# Fitting a nanobody to a helical surface of small and charged side chains

A patch of helices rich in alanine and glycine gives a binder little to grip. Add aspartates and glutamates, which are costly to pull away from water, and the chemical problem is to cover the small nonpolar groups closely while leaving the charges either solvated or paired.

The target presenting this surface is an aminotransferase class I/II-fold pyridoxal phosphate-dependent enzyme from Alphaproteobacteria, and the binder is a 118-residue nanobody.

Target sequence: PLIRAFEKIRNHFGMNRTAQVAALAALEDQQYLAQVVDQVRASRATIAGVAKDHGLTALPSATNFVTVDMGGTGDLARAMVAALARRGVFVRMPFVAPQDRCIRVSCGTDADMAVLAEHFGAALEDARGTAQG

Starting nanobody: EVQLQASGGGLVQPGGSLRLSCAASGITGKILSSSWYRQAPGKQREVVATIYSSGFKTYQDSVEGRFTISRDMAKNTVYLQMNSLKPEDTAVYFCNAIIKDGGIQTYWGQGTQVTVSS

Predicted complex (target, then binder):
């Protein structure tokens, strides 16, 4: 569809140069938005999948973050935040129950997701060790 | 220097299969992830599938169940098995790798054309 839109613009004789530039800019903006939407969707899938791979639950999301239930207490969630931060991965905690035992992981670049996936297991082991008791 | 070489594209009928390969050479760090992207004419490059160092895999919704990403660690090669191909799968396919070697670096391979046509 975008290729056909470019062709229509190119084939309209008499269209002034300003209108042609504006039309091309609008099409490029739509392509960029589609790329961002795809990246966010892929990022959400990665976060949810990594959590599930380690026995955790990701809450349904259509936003630019995924909430992961740590399955324990707020102490576990806080320990996980700290363990991830030591590895260069920043996540947040919701402050209000019942989500105060969860972490919120923001969608990110492919590199961000690769780093998250690489460190998630070790961070979880550290967090579980710290939160014992 | 890290180099990625994508191959295996071609012309195939709808319903057919192709297997893409992405061979990596010159690696001095750890591959954190390998991905396949595709770009159809006039569209943005989009991620199709990713395999992480742990073996965890993700897929774009439109290809899940039809495409399989895998790797041969001895050959440093990542594959994309594409089954039940459709005309909308027609695109140039690119592989990439995200590698930690001190810092985090992203490397891209050349594209390989996949055309699904009667």
């Amino acid at each position: 569809p975008l290729i056909r839109a470019f062709e229509k613009i190119r084939n309209h004789f008499g269209m002034n140069r300003t209108a042609q530039v504006a039309a091309l800019a609008a099409l490029e903006d739509q392509q960029y938005l589609a790329q961002v939407v795809d990246q966010v969707r892929a990022s959400r899938a990665t976060i949810a999948g990594v959590a599930k791979d380690h026995g955790l639950t990701a809450l349904p999301s259509a936003t630019n973050f995924v909430t992961v239930d740590m399955g324990g207490t707020g102490d576990l969630a806080r320990a996980m935040v700290a363990a991830l931060a030591r590895r260069g991965v920043f996540v947040r905690m919701p402050f209000v129950a019942p989500q105060d035992r969860c972490i919120r992981v923001s969608c990110g670049t492919d590199a961000d997701m690769a780093v998250l996936a690489e460190h998630f297991g070790a961070a979880l082991e550290d967090a579980r060790g710290t939160a014992q008791g | 220097e890290v180099q990625l070489q994508a191959s295996g594209g071609g012309l195939v009928q709808p319903g057919g299969s192709l297997r893409l390969s992405c061979a990596a050479s010159g690696i001095t760090g750890k591959i954190l992830s390998s991905s396949w992207y595709r770009q159809a004419p006039g569209k943005q490059r989009e991620v199709v599938a990713t395999i992480y160092s742990s073996g965890f895999k993700t897929y774009q919704d439109s290809v899940e169940g039809r495409f399989t990403i895998s790797r041969d660690m001895a050959k440093n090669t990542v594959y994309l098995q594409m089954n039940s191909l459709k005309p909308e799968d027609t695109a140039v396919y690119f592989c990439n790798a995200i590698i930690k070697d001190g810092g985090i670096q992203t490397y891209w391979g050349q594209g390989t054309q996949v055309t699904v046509s009667s």

All structures and binding outcomes here come from computation, with nothing measured at the bench. Residues are numbered sequentially along each chain, not by an antibody scheme. Each mutant is built on the best design so far, called the current lead, and compared with it.

## 1. Leu32His and Ser33His

Q: Do Leu32His and Ser33His strengthen the nanobody's hold on the target?

A: No, predicted binding gets far weaker. In the binder's CDR1 loop, Leu32 rests against target Ala114 and Glu118, while Ser33 only grazes that alanine. The mutant cannot be placed reliably, so its contacts are unknown. Polar rings may fit poorly against such a small nonpolar side chain, but neither replacement can be blamed alone.

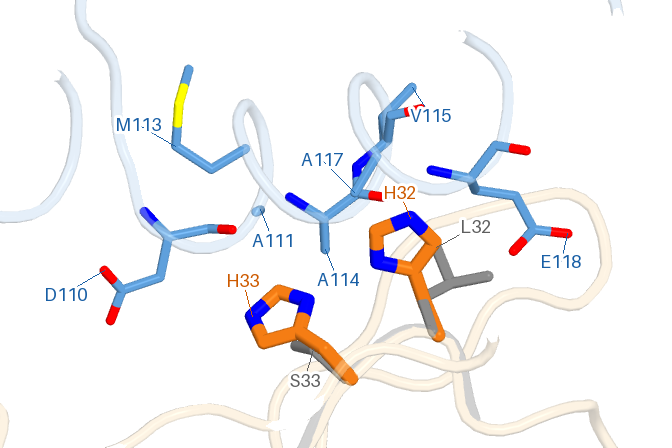
Leu32His and Ser33His overlaid on the earlier pose, with old side chains gray, new ones orange, and target residues, including Ala114 and Glu118, blue. The close-ups each come from a single predicted structure, whose polar contacts are dashed; the text follows the consensus of the predictions, so the two can differ.

## 2. Phe56Trp and Ile98Thr

Q: If you try Phe56Trp with Ile98Thr, what would you anticipate?

A: A steep decline in predicted binding. The binder's Phe56, in CDR2, covers target Gly49 and Val50, and its Ile98, in CDR3, meets target Asp110, Ala111 and Ala114. No dependable complex emerges for the mutant. The larger ring, the more polar threonine or both could be responsible.

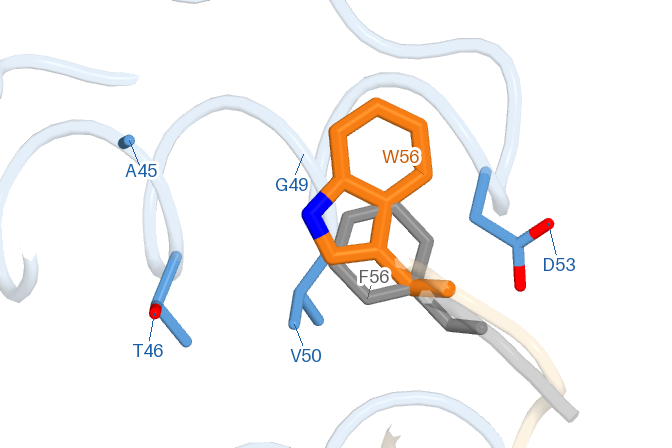
Phe56Trp beside target Thr46, Gly49, Val50 and Asp53.

## 3. Ser53Asp

Q: Does binding survive Ser53Asp intact?

A: No, it is predicted to weaken sharply. The binder's Ser53, in CDR2, forms a hydrogen bond with target Glu118. Aspartate normally cannot donate that bond, and it would bring one negative charge up to another. This is a plausible cause, although the mutant yields no trustworthy structure to check it against.

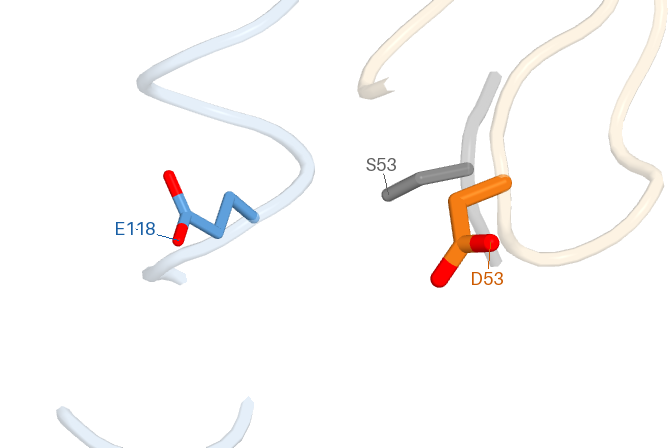
Ser53Asp next to target Glu118.

## 4. Ile104Trp

Q: The claim is that Ile104Trp makes a better binder than the current lead. Agree or disagree?

A: Disagree; it is expected to bind far worse. The binder's Ile104, in CDR3, makes a nonpolar contact with target Val115. With tryptophan there, the nanobody's placement becomes uncertain. Both side chains are hydrophobic, so the trouble may lie in the size and shape of the rigid indole.

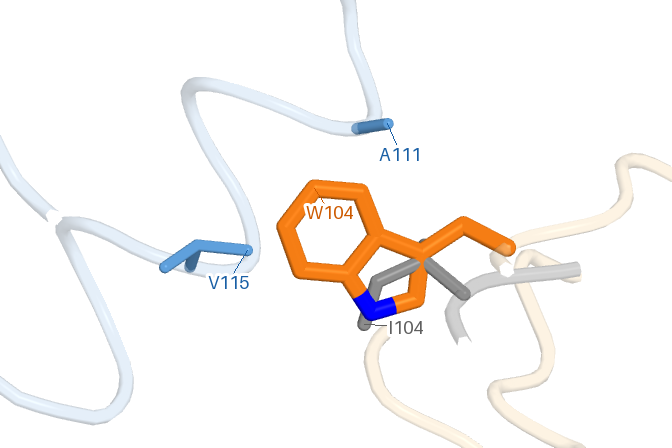
Ile104Trp with target Ala111 and Val115.

## 5. Thr58Ser and Ile98Arg

Q: Is Thr58Ser with Ile98Arg an improvement or a regression?

A: A large regression in modelled binding, with no clear docking arrangement. The binder's Thr58, in CDR2, leans on target Thr46, and serine removes a methyl group. Arginine at binder position 98 could in principle pair with target Asp110, but it also has to fit a long, charged chain where isoleucine meets target Ala111 and Ala114. The effects of the two replacements cannot be separated.

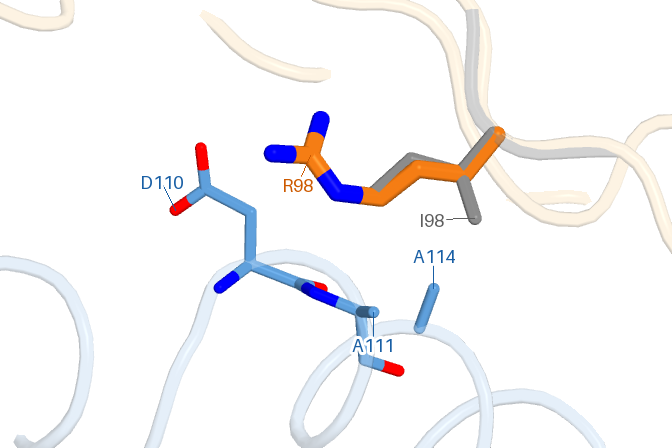
Ile98Arg overlaid on the earlier pose, near target Asp110, Ala111 and Ala114.

## 6. Phe56Ala and Ile104Val

Q: Following Phe56Ala and Ile104Val, how does the binder compare with the current lead?

A: It is predicted to bind much worse. Alanine removes the ring that covers target Gly49 and Val50, and valine shortens the side chain facing target Val115. Lost nonpolar contact is a reasonable guess, but the mutant's position is unresolved and either replacement could dominate.

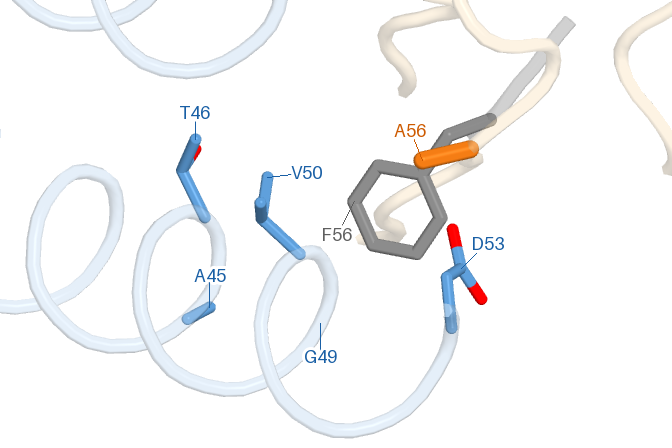
Phe56Ala opposite target Gly49 and Val50.

## 7. Tyr52Arg

Q: Does Tyr52Arg tighten the binder's grip?

A: No, computed binding falls a long way. The binder's Tyr52, in CDR2, hydrogen-bonds to target Thr46 and lies against Thr46, Ala114 and Ala117, bridging separate helical stretches. The arginine mutant has no convincing bound arrangement, perhaps because a flexible, charged chain cannot stand in for the ring over those alanines. The starting design is still the current lead.

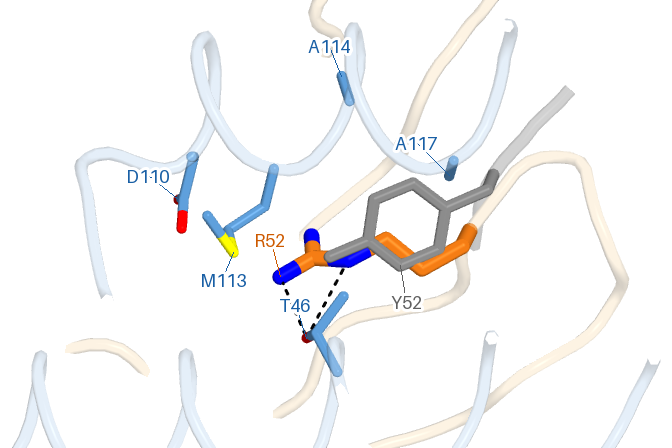
Tyr52Arg among target Thr46, Ala114 and Ala117.

## 8. Phe56Leu

Q: What outcome would you anticipate from Phe56Leu?

A: A large improvement in predicted binding, and this mutant becomes the current lead. Leucine covers target Gly49 and Val50 just as phenylalanine does, and the binder's nearby Thr58 gains contact with target Ala45. A smaller aliphatic side chain may let CDR2 settle more comfortably against the helix, though the contacts change little for so large a gain.

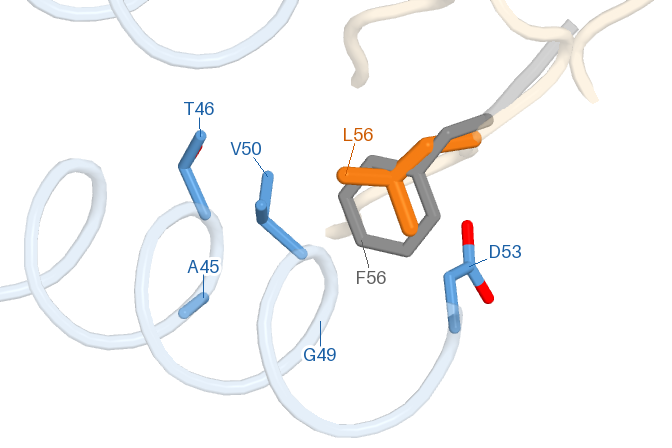
Phe56Leu with target Ala45, Gly49 and Val50.

## 9. Ile98Asn

Q: Does binding come through Ile98Asn intact?

A: Yes, the prediction is about the same, and the current lead keeps isoleucine. Asparagine still touches target Ala111 but gives up the packing against Asp110 and Ala114. Elsewhere, binder Gln44 picks up target Ala34 and binder Tyr52 picks up target Met113, while binder Lys30 loses its packing against target Glu118. These shifts may cancel out. The result also cautions against blaming polarity at position 98 for the second mutant's decline.

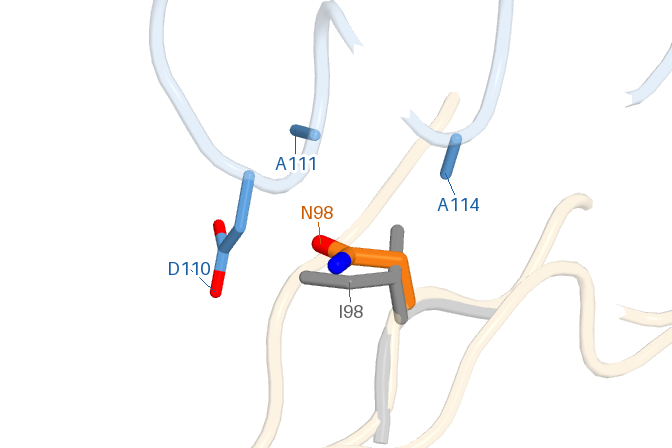
Ile98Asn facing target Asp110, Ala111 and Ala114.

## 10. Leu56Met and Ile98Val

Q: The claim is that Leu56Met with Ile98Val binds better than the current lead. Agree or disagree?

A: Agree, it is predicted to bind better, and both replacements are carried forward. Methionine keeps target Gly49 and Val50 and also reaches Thr46 and Asp53, as a longer, flexible chain can. Valine meets target Asp110, Ala111 and Ala114 just as isoleucine does, with less bulk.

The framework's contacts shift too. The backbone of binder Val47 gains a hydrogen bond to target Arg41, binder Gln60 meets the same arginine, and binder Gln44 meets target Ala34. Packing is lost between binder Lys30 and target Glu118, and between binder Thr58 and target Ala45. This comparison alone cannot assign the gain to either replacement.

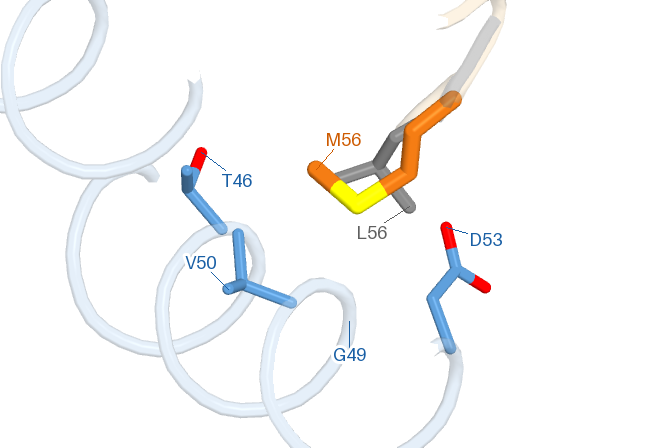
Leu56Met alongside target Thr46, Gly49, Val50 and Asp53.

## 11. Ser54Thr

Q: Is Ser54Thr an improvement or a regression over the current lead?

A: Neither; its modelled binding is on par, and serine stays. The binder's Ser54, in CDR2, has no consistent contact with the target, and threonine merely brushes target Ala117. The extra methyl group probably sits too far toward the edge to matter.

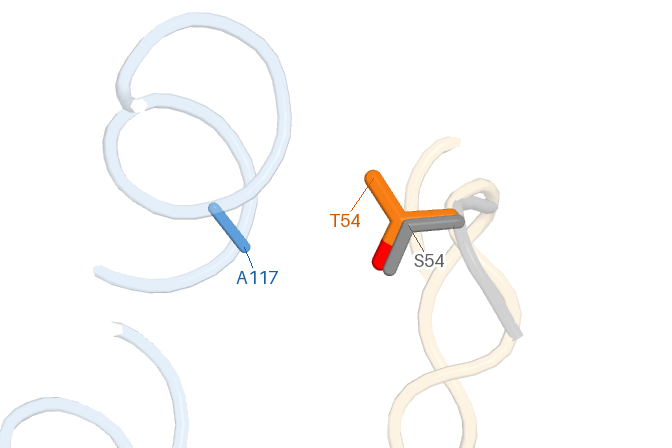
Ser54Thr near target Ala117.

## 12. Thr58Val

Q: Following Thr58Val, how does binding compare with that of the current lead?

A: It is predicted to be comparable, so threonine stays. In the current lead, binder Thr58 only skims target Ala45 and Thr46. Valine swaps the hydroxyl for a methyl group and sits more firmly against that alanine. The even result suggests that neither the hydroxyl nor this added contact counts for much.

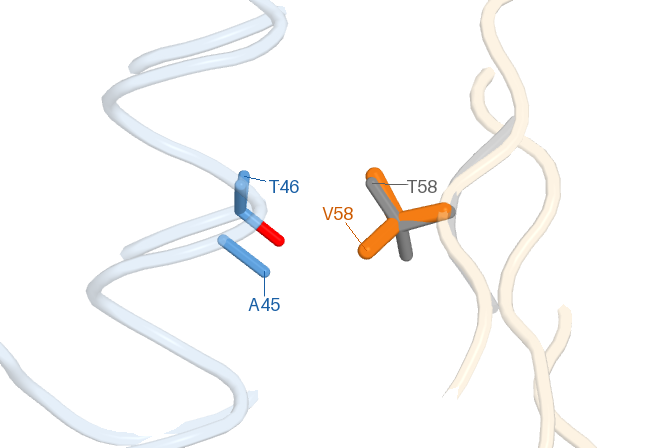
Thr58Val beside target Ala45 and Thr46.

## 13. Met56Leu

Q: Does Met56Leu strengthen the binder's hold?

A: No, predicted binding stays roughly where it is, and methionine is retained. Leucine keeps target Gly49 and Val50 but no longer reaches Thr46 or Asp53, so those extra contacts appear to add little. This mutant differs from the eighth only by Ile98Val, which suggests that valine supplies much of the tenth mutant's gain, even though its own contacts do not show why.

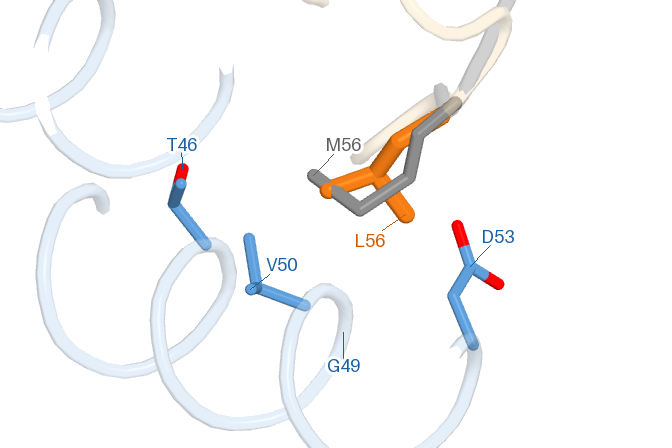
Met56Leu with target Thr46, Gly49, Val50 and Asp53.

## 14. Leu32Gly and Tyr52Thr

Q: If you try Leu32Gly together with Tyr52Thr, what would you expect?

A: A severe decline in computed binding, and neither replacement is kept. The binder's Leu32 and Tyr52 both touch target Ala114. Glycine removes the first side chain entirely, and threonine is probably too short to span target Thr46, Ala114 and Ala117 as tyrosine does. No reliable complex is obtained, and either loss might be enough to explain it.

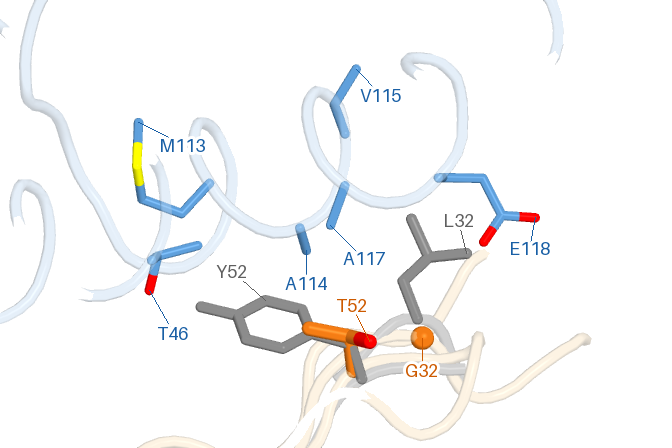
Leu32Gly and Tyr52Thr overlaid on the earlier pose, with target Thr46, Ala114, Ala117 and Glu118.

## 15. Ile104Glu and Thr106Leu

Q: Does binding survive Ile104Glu and Thr106Leu intact?

A: No, it is predicted to weaken greatly, and the current lead stands. In the binder's CDR3, Ile104 lies against target Val115, while Thr106 scarcely reaches target Ala111. Glutamate would put a charge on a nonpolar contact in an already acidic region, and leucine adds bulk nearby. With the mutant's placement in doubt, both remain possible causes.

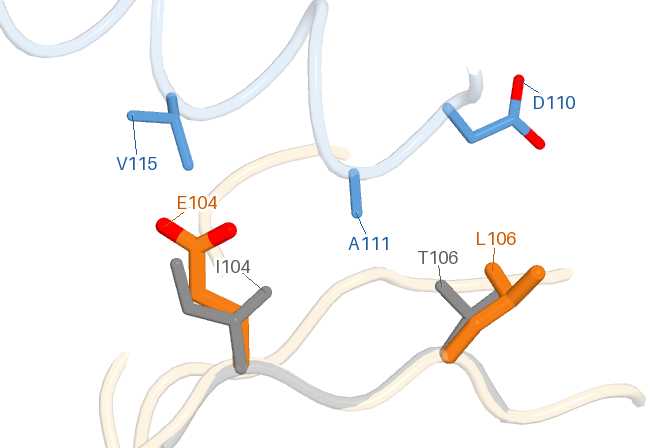
Ile104Glu and Thr106Leu overlaid on the earlier pose, near target Asp110, Ala111 and Val115.

## The resulting design

The best design overall is the tenth mutant. It differs from the starting nanobody by Phe56Met and Ile98Val, its interface is modelled with confidence, and it is predicted to bind far better than the start.

Final sequence: EVQLQASGGGLVQPGGSLRLSCAASGITGKILSSSWYRQAPGKQREVVATIYSSGMKTYQDSVEGRFTISRDMAKNTVYLQMNSLKPEDTAVYFCNAVIKDGGIQTYWGQGTQVTVSS

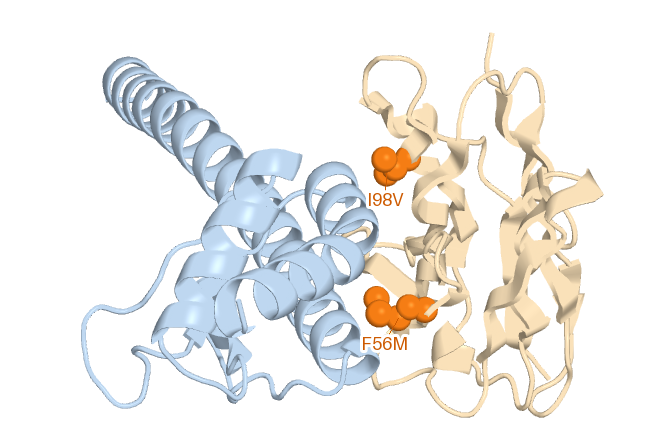
The whole final complex, with the target pale blue, the binder pale orange, and the binder's changed side chains, Met56 and Val98, as orange spheres.

## What this target wants from a binder

The predictions favor moderately sized aliphatic side chains against these helices. At binder position 56, over target Gly49 and Val50, leucine does much better than phenylalanine, and methionine does about as well as leucine. At binder position 98, facing target Asp110, Ala111 and Ala114, valine appears preferable, while asparagine roughly matches isoleucine.

They also favor keeping the binder's Tyr52 as an aromatic bridge from target Thr46 to Ala114 and Ala117, its Ser53 as a neutral hydrogen-bond donor to target Glu118, and its Ile104 against target Val115. Binder Leu32 looks worth keeping too, though it is only ever changed alongside another residue. Binder positions 54 and 58 accept conservative replacements with little effect.

Several target charges have polar partners in the final model. Binder Lys30 forms a salt bridge with target Glu118, binder Tyr37 and Asn96 hydrogen-bond to target Asp110, and the backbone of binder Val47 bonds to target Asp38 and Arg41. None of these binder positions is tested directly, nor is Glu46, which remains close to the like charge of target Asp38.

The replacements most clearly disfavored in the binder are aspartate at 53, arginine at 52 and tryptophan at 104. The paired replacements suggest, less firmly, avoiding new charges, bulkier rings or drastic shortening wherever the binder covers the target's small nonpolar residues.